Antibody Fv design against a bacterial cyclic-phosphate processing Receiver domain-containing protein

Target sequence: MKVYLDDERPTPKGWHRVYWPEEAIALLQQGTVTEISLDHDLGDDAHGTGYDVVLWIEEAVATQDFQPPVIRVHSANSSARQKMESGISNIKRLSTLG

Starting Fv, with heavy (H:) and light (L:) chains each numbered sequentially: VH: QVQLQESGAEVMKPGASVKISCKATGYTFTIYYMEWVKQRPGHGLEWIGEILPALGRAYYNEKFKGKATFTADTSSNTAYMQLSSLTSEDSAVYYCAREDNGFDYWGQGTTLTVSS VL: DIELTQSPATLSVTPGDSVSLSCRASQSIEDYLHWYQQKSHESPRLLIKYADELMSGIPSRFSGSGSGTDFTLSINSVETEDFGMYFCQQSYKMPPTFGGGTKLEIK

Computed backbone of the complex, before any changes:
């Protein structure tokens, strides 16, 4: 399953949309997600951002031997993108240390 | 093969509540949104809302907030829609449908008649 | 909400005729337009997704076209099993909305 986390953009063909980090995380926990694409800004930062998903994956790889999907970022927020890409790089490093 | 089986027809009085079920088989129930759609003669098809069964997270068309409530039971692979404070305007056929890049599988429909 | 306007409301034809059904959106929906068939006393069935992608098991006499605001469902050589209601639906912006339908009936 390819998962698309975004609150506004139309869902790419063949992808499954979710709106909030906890929804994306619930699907990741099912073990069926092969690829995930993350926006950062979801309309209410107090509810969460796409960065919360990156942090969850990092923790899951580090502590639970979680096999991460292919992780992409589609956010237009450049500082958020840099932060998320740094986290994705960290996830890759952690998954190879296994 | 994917199948959505809805509960049977209902005849209700104004002011009552009704709960319609949709049992899913043939796919992983928890990870696809289940859609609910209303059909009345002269009003076409109206989207009521959807639920993600893995979390029980529901999203409603603004027109149906306060009218419809969605739940899901992941142990029985069954989604539910409750309609409250029924009026004659609630008389319709109600469908559940799976969302997977379109509404690709539909229940057989549940006819609700609200009459005094 | 994005409104979808289907025309004509009713289309009366003889089997073997070729027909086109129109769906017009109140704003651009790119190609996020889906077509459903509903025969008498049945639930809707998804025919075409994303304007032109024919679903598995749907006869090749059905085709779709369009993008932006103007969309067409075409049936080449209508068969008796094709009579019924046809609805368009957009998935571009929440909430999803449906057109009012076109009834395809025997002349």
């Amino acid at each position: 399953m390819k998962v698309y986390l975004d609150d506004e953009r139309p869902t790419p063909k063949g992808w499954h949309r979710v709106y909030w980090p906890e929804e994306a995380i619930a699907l990741l926990q099912q073990g069926t997600v092969t690829e995930i694409s993350l926006d950062h800004d979801l309309g209410d930062d107090a509810h969460g951002t796409g960065y919360d998903v990156v942090l969850w994956i990092e923790e899951a790889v580090a502590t639970q031997d979680f096999q991460p999907p292919v992780i992409r970022v589609h956010s237009a927020n450049s500082s958020a993108r840099q932060k998320m890409e740094s986290g994705i790089s960290n996830i890759k490093r952690l998954s190879t240390l296994g | 093969q994917v199948q959505l089986q809805e509960s049977g027809a209902e005849v209700m009085k104004p002011g009552a509540s009704v709960k319609i079920s949709c049992k899913a088989t043939g796919y992983t129930f928890t990870i696809y949104y289940m859609e609910w759609v209303k059909q009345r003669p002269g009003h076409g098809l109206e989207w009521i809302g959807e639920i993600l069964p893995a979390l029980g997270r529901a999203y409603y068309n603004e027109k149906f907030k306060g009218k419809a409530t969605f739940t899901a039971d992941t142990s029985s692979n069954t989604a539910y829609m409750q309609l409250s404070s029924l009026t004659s305007e609630d008389s319709a056929v109600y469908y559940c449908a799976r969302e997977d890049n379109g509404f690709d599988y539909w229940g057989q429909g549940t006819t609700l008649t609200v009459s005094s | 909400d994005i409104e979808l306007t289907q025309s004509p409301a009713t289309l009366s034809v003889t089997p073997g005729d070729s027909v086109s059904l129109s769906c017009r959106a109140s704003q651009s929906i790119e190609d996020y337009l889906h077509w459903y068939q509903q025969k008498s006393h049945e639930s809707p069935r998804l025919l075409i997704k994303y304007a032109d992608e024919l679903m598995s098991g749907i006869p090749s006499r059905f085709s779709g076209s369009g993008s932006g605001t103007d969309f067409t469902l075409s049936i080449n050589s209508v068969e008796t099993e094709d009579f019924g209601m046809y609805f368009c639906q957009q998935s571009y912006k929440m909430p999803p909305t449906f057109g009012g339908g076109t009834k395809l009936e025997i002349k």

All structures and binding outcomes here are predictions from modeled interfaces, not measurements.

Step 1. The edit is H:Y59L, in CDR-H2, where the tyrosine rests against target Y19 and E23 and hydrogen-bonds to E23. Predicted binding is much weaker than for the starting design, which is retained. The complex cannot be modeled reliably, so the cause is uncertain. Leucine offers no hydroxyl, and its branched shape may be a poor substitute for a flat ring in this setting.

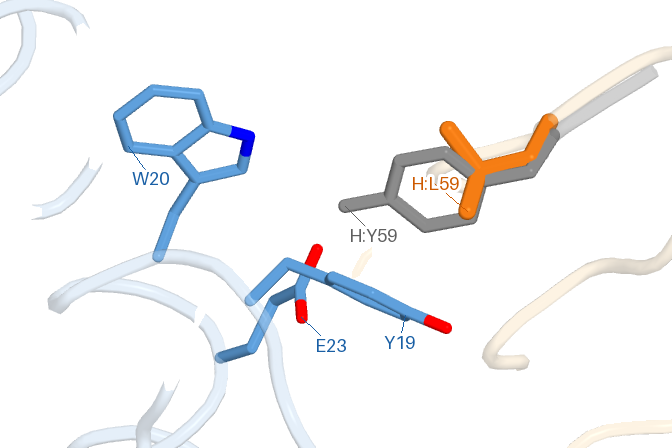
H:Y59L beside target Y19, W20 and E23, with the old side chain in gray, the new one in orange and target residues in blue. The close-ups each come from a single predicted structure, whose polar contacts are dashed; the text counts only contacts that most of the models share.

Step 2. H:N101K replaces a CDR-H3 asparagine that lies against target G14 and hydrogen-bonds to the backbone of G14 and W15. The variant is far inferior by the score and is dropped. No dependable binding geometry emerges. A long, positively charged side chain may be ill suited to bonding with this stretch of backbone, especially near target K13.

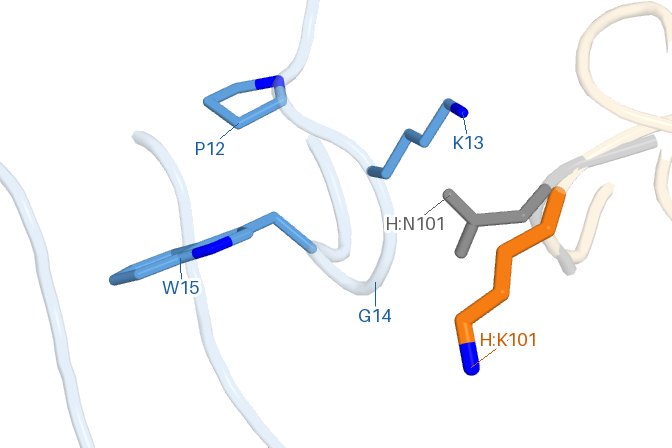
H:N101K with target P12, K13, G14 and W15.

Step 3. L:Y92F removes the hydroxyl from a CDR-L3 tyrosine that packs against target P10. Predicted binding is essentially unchanged, and the tyrosine stays. Phenylalanine makes the same contact, suggesting that the ring does the work, as is common when aromatic side chains meet proline.

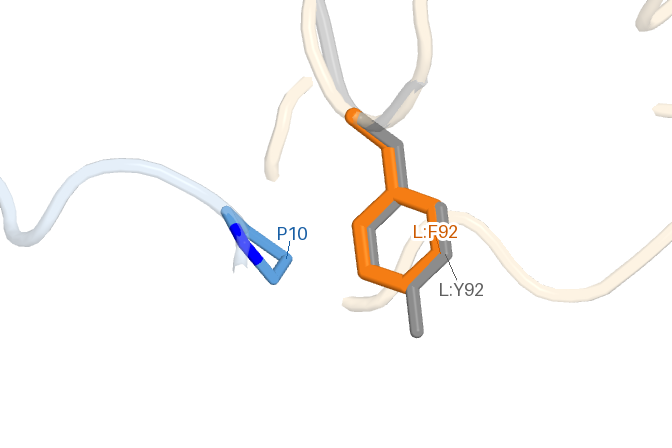
L:Y92F with target P10.

Step 4. H:T30S/H:N101L changes a CDR-H1 threonine that grazes target Q30, along with the asparagine bonded to the G14 and W15 backbone. The pair gives much weaker predicted binding and is discarded. The model finds no convincing placement for the Fv. Leucine is close to asparagine in size but has no side-chain hydrogen-bonding group, a plausible explanation, although the serine may share responsibility.

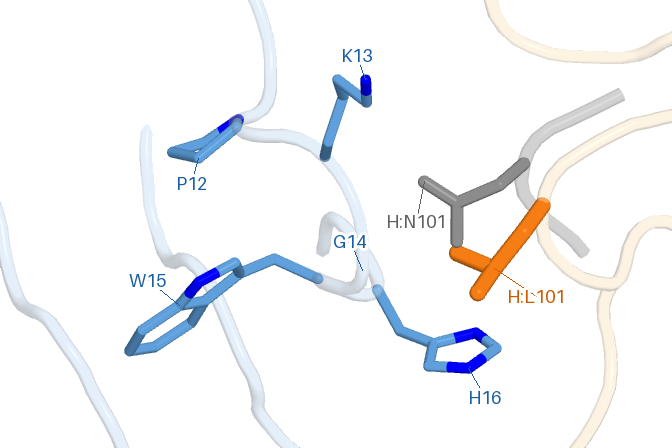
H:N101L with target P12, K13, G14, W15 and H16.

Step 5. H:Y32V/L:Y50W alters a CDR-H1 tyrosine touching target M1 and H16 and a CDR-L2 tyrosine lying against target K13. By the score, this design is greatly inferior, so neither edit is kept. Its contacts cannot be assigned with confidence. Valine may be too short to reach the target, or tryptophan too bulky beside the lysine, but the pair does not distinguish these possibilities.

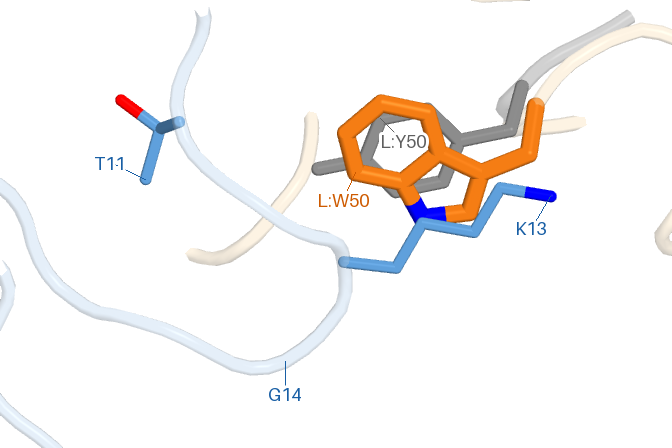
L:Y50W with target T11, K13 and G14.

Step 6. H:D100E/L:Y50S lengthens a CDR-H3 aspartate that touches target H16 and shrinks the tyrosine against K13. Predicted binding is again far weaker, and the starting design remains the best design so far. There is no trustworthy model to inspect. Both this step and the last remove L:Y50, which hints that its ring fits the lysine well, but each includes another edit.

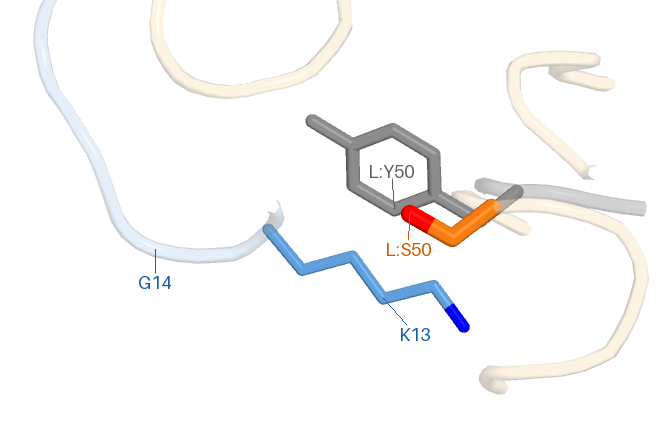
L:Y50S with target K13 and G14.

Step 7. H:L55V shortens a CDR-H2 leucine that contacts E22, E23 and A26 on a target helix. Predicted binding is stronger, and this becomes the best design so far. Valine touches only E23, but H:Y33 now packs against target Y19 and H:R57 against W20. A smaller nonpolar side chain may let its neighbors settle closer to the target.

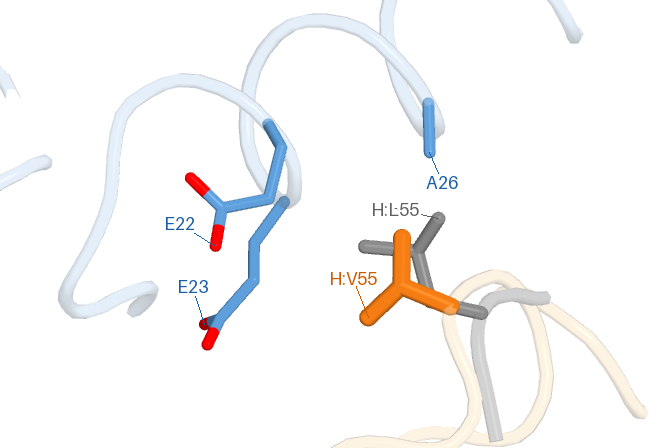
H:L55V with target E22, E23 and A26.

Step 8. H:Y33M/H:Y59Q replaces tyrosines in CDR-H1 and CDR-H2, each of which packs against target Y19 and hydrogen-bonds to E23. The result is superior by the score, and both edits are carried forward. Methionine keeps the Y19 contact, while glutamine only brushes that residue. H:D100 picks up contact with target H16, but both tyrosine hydrogen bonds disappear, as does the salt bridge from H:R57 to target E22. Flexible side chains may fit better here, though the contacts alone do not explain the gain.

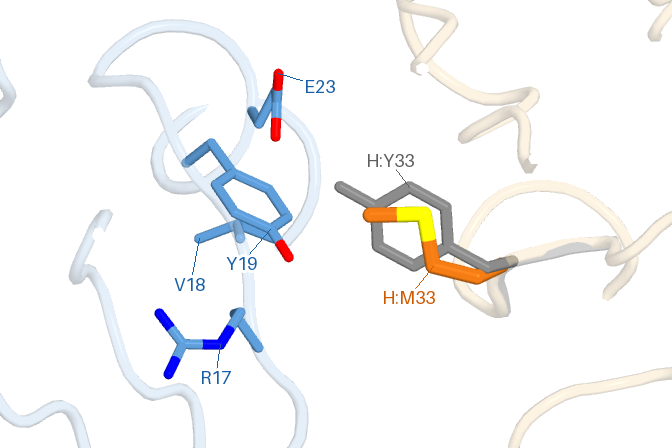
H:Y33M with target R17, V18, Y19 and E23.

Step 9. H:V55T exchanges a methyl group for a hydroxyl on the valine that touches target E23. Much weaker binding is predicted, so valine stays. Threonine still contacts E23, while H:E50 gains a hydrogen bond to target Y19 and H:Q59 packs against it. These additions do not account for the decline. Since leucine and valine both serve here, the cost may come from partly burying a hydroxyl without a partner.

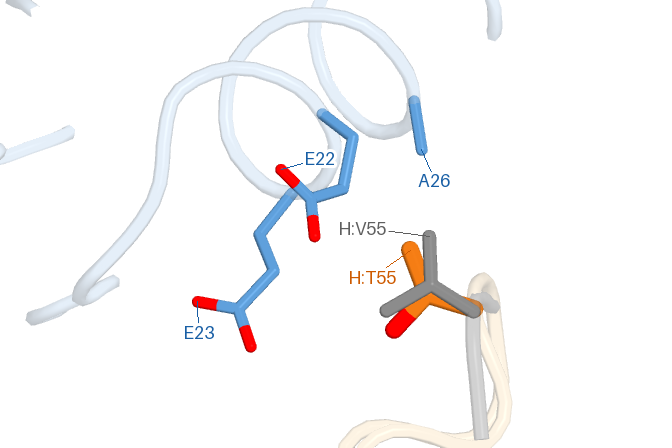
H:V55T with target E22, E23 and A26.

Step 10. H:Q59Y restores the original tyrosine in place of a glutamine that skims target Y19. Predicted binding is about the same, and glutamine is retained. Tyrosine packs against target Y19, W20 and E23 and hydrogen-bonds to E23. H:E50 also bonds to Y19, and H:R57 recovers its salt bridge to E22, all without net benefit. Because reversing this half of step 8 changes little, H:Y33M is the likely source of that improvement.

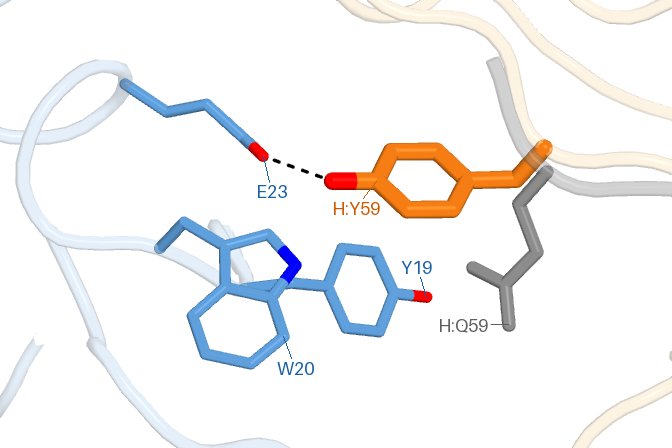
H:Q59Y with target Y19, W20 and E23.

Step 11. H:T28I/L:Y92F combines an edit at a CDR-H1 threonine lacking any persistent target contact with another change to the tyrosine on target P10. The variant is comparable by the score to the best design so far and is not adopted. Isoleucine reaches target Q30 and phenylalanine holds P10, while H:D100 loses target H16. As in step 3, the hydroxyl of L:Y92 appears dispensable.

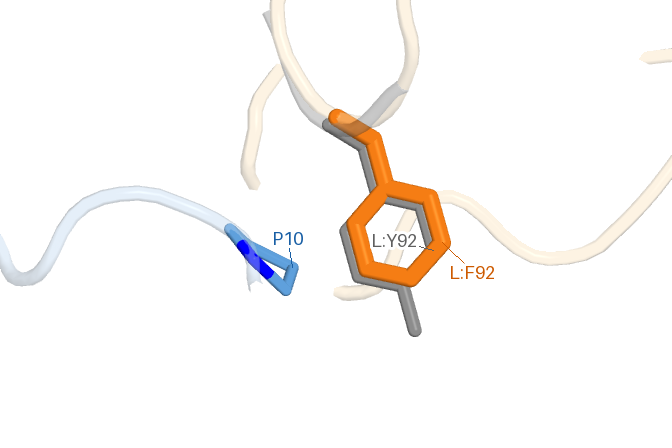
L:Y92F with target P10.

Step 12. H:A54Q enlarges a CDR-H2 alanine that lies just within reach of target A26. Predicted binding becomes much weaker, and the edit is rejected. Glutamine packs against A26, but H:Y32 loses target M1, H:L52 loses L27 and H:D100 loses H16. The longer side chain probably props the heavy chain away from the surface.

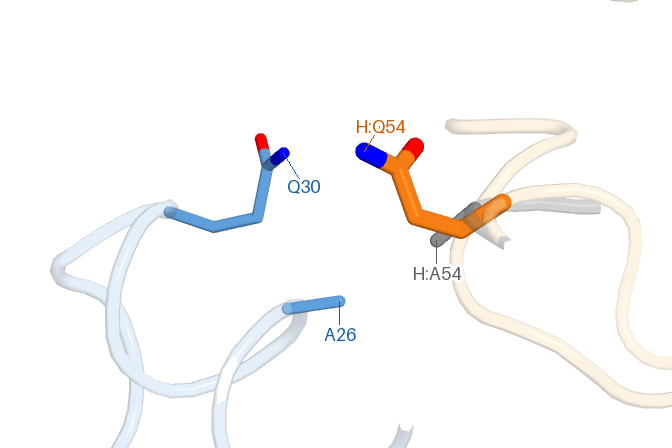
H:A54Q with target A26 and Q30.

Step 13. H:R57S/H:N101Y replaces a CDR-H2 arginine, which touches target W20 and forms a salt bridge with E23, and the asparagine bonded to the G14 and W15 backbone. Predicted binding shows little change, so the pair is set aside. Serine hydrogen-bonds to E23. Tyrosine packs along target G14, W15 and H16, bonding to the G14 backbone and to H16. Elsewhere, H:E50 and H:Q59 engage target Y19 and H:V55 reaches E22, while H:Y32 loses M1 and H:D100 loses H16. Each new residue preserves a polar link, which may explain the tolerance, though a gain from one could mask a loss from the other.

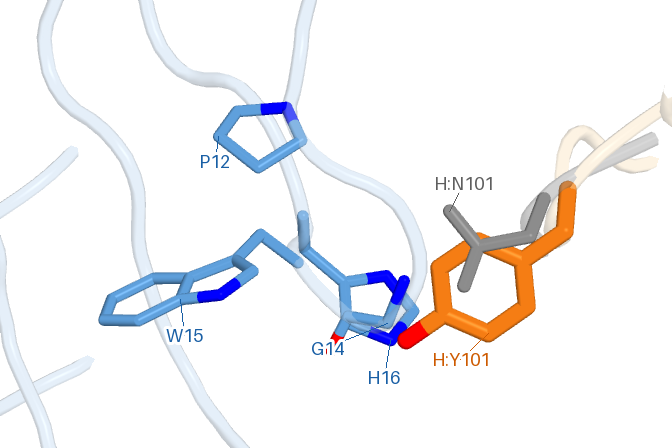
H:N101Y with target P12, G14, W15 and H16.

Step 14. H:Q59M/H:N101H changes the glutamine at the edge of target Y19 and the same backbone-binding asparagine. This design is inferior by the score and is not kept. Methionine packs against Y19. Histidine contacts target G14 and W15 but bonds only to the W15 backbone, and H:D100 loses target H16. The missing bond to G14, or a nonpolar residue at H:59, could be responsible.

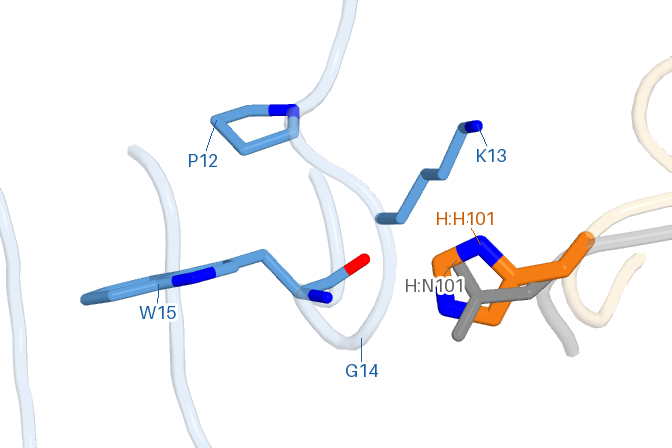
H:N101H with target P12, K13, G14 and W15.

Step 15. H:Y32L/H:L52F replaces the tyrosine on target M1 and H16 and a CDR-H2 leucine on target E23 and L27. Stronger binding is predicted, and both edits are kept. H:L32 touches only H16, H:F52 retains E23 and L27, and H:T30 gains a backbone hydrogen bond to target Q30. Meanwhile, H:I31 loses Q30, H:M33 loses Y19 and H:D100 loses H16. The phenyl ring may cover the helix better, or the smaller leucine may let CDR-H1 shift, but neither edit can be credited alone.

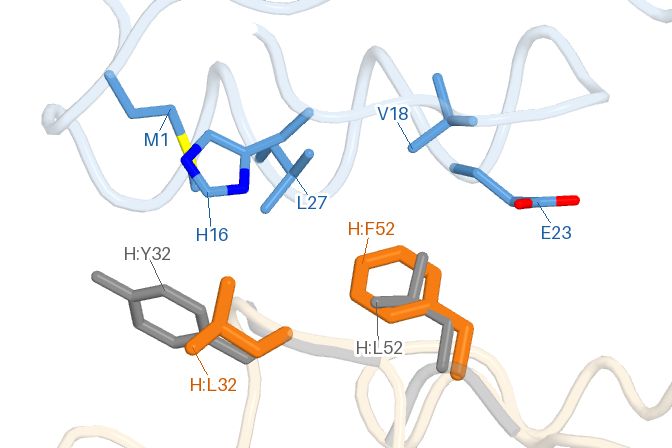
H:Y32L/H:L52F with target M1, H16, V18, E23 and L27.

The best design overall carries H:Y32L/H:Y33M/H:L52F/H:L55V/H:Y59Q. Its interface is modeled with confidence, and its predicted binding is much stronger than that of the starting design.

Final sequence: VH: QVQLQESGAEVMKPGASVKISCKATGYTFTILMMEWVKQRPGHGLEWIGEIFPAVGRAQYNEKFKGKATFTADTSSNTAYMQLSSLTSEDSAVYYCAREDNGFDYWGQGTTLTVSS VL: DIELTQSPATLSVTPGDSVSLSCRASQSIEDYLHWYQQKSHESPRLLIKYADELMSGIPSRFSGSGSGTDFTLSINSVETEDFGMYFCQQSYKMPPTFGGGTKLEIK

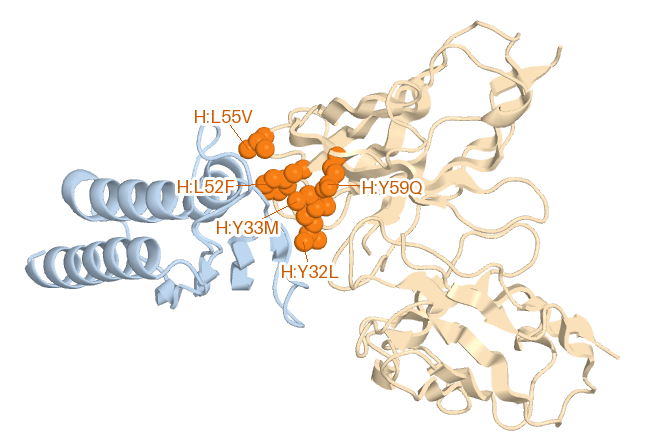
The final complex, with the target in pale blue, the binder in pale orange and side chains that differ from the start as orange spheres.

Along the target helix bearing E23, A26, L27 and Q30, the predictions favor well-fitted nonpolar side chains: phenylalanine at H:52, valine at H:55 and alanine at H:54. Nearby, H:I31 covers target M1 and L27, H:L32 meets H16, and methionine appears preferable to tyrosine at H:33. H:T30 hydrogen-bonds to target Q30 and H:R57 pairs with E23, although serine at H:57 is tolerated alongside H:N101Y.

At the target loop from P10 to W15, the predictions favor an uncharged side chain at H:101 that can bond to the G14 backbone, as asparagine does, and an aromatic ring at L:92 against P10. The untested L:Y32 and L:D31 engage target P10 and T11, and K13, respectively, and L:Y50 seems worth keeping against K13.

The predictions argue against threonine at H:55, added bulk at H:54, lysine at H:101 and leucine at H:59, and less directly against leucine at H:101. On this surface they appear to reward overall fit more than additional contacts.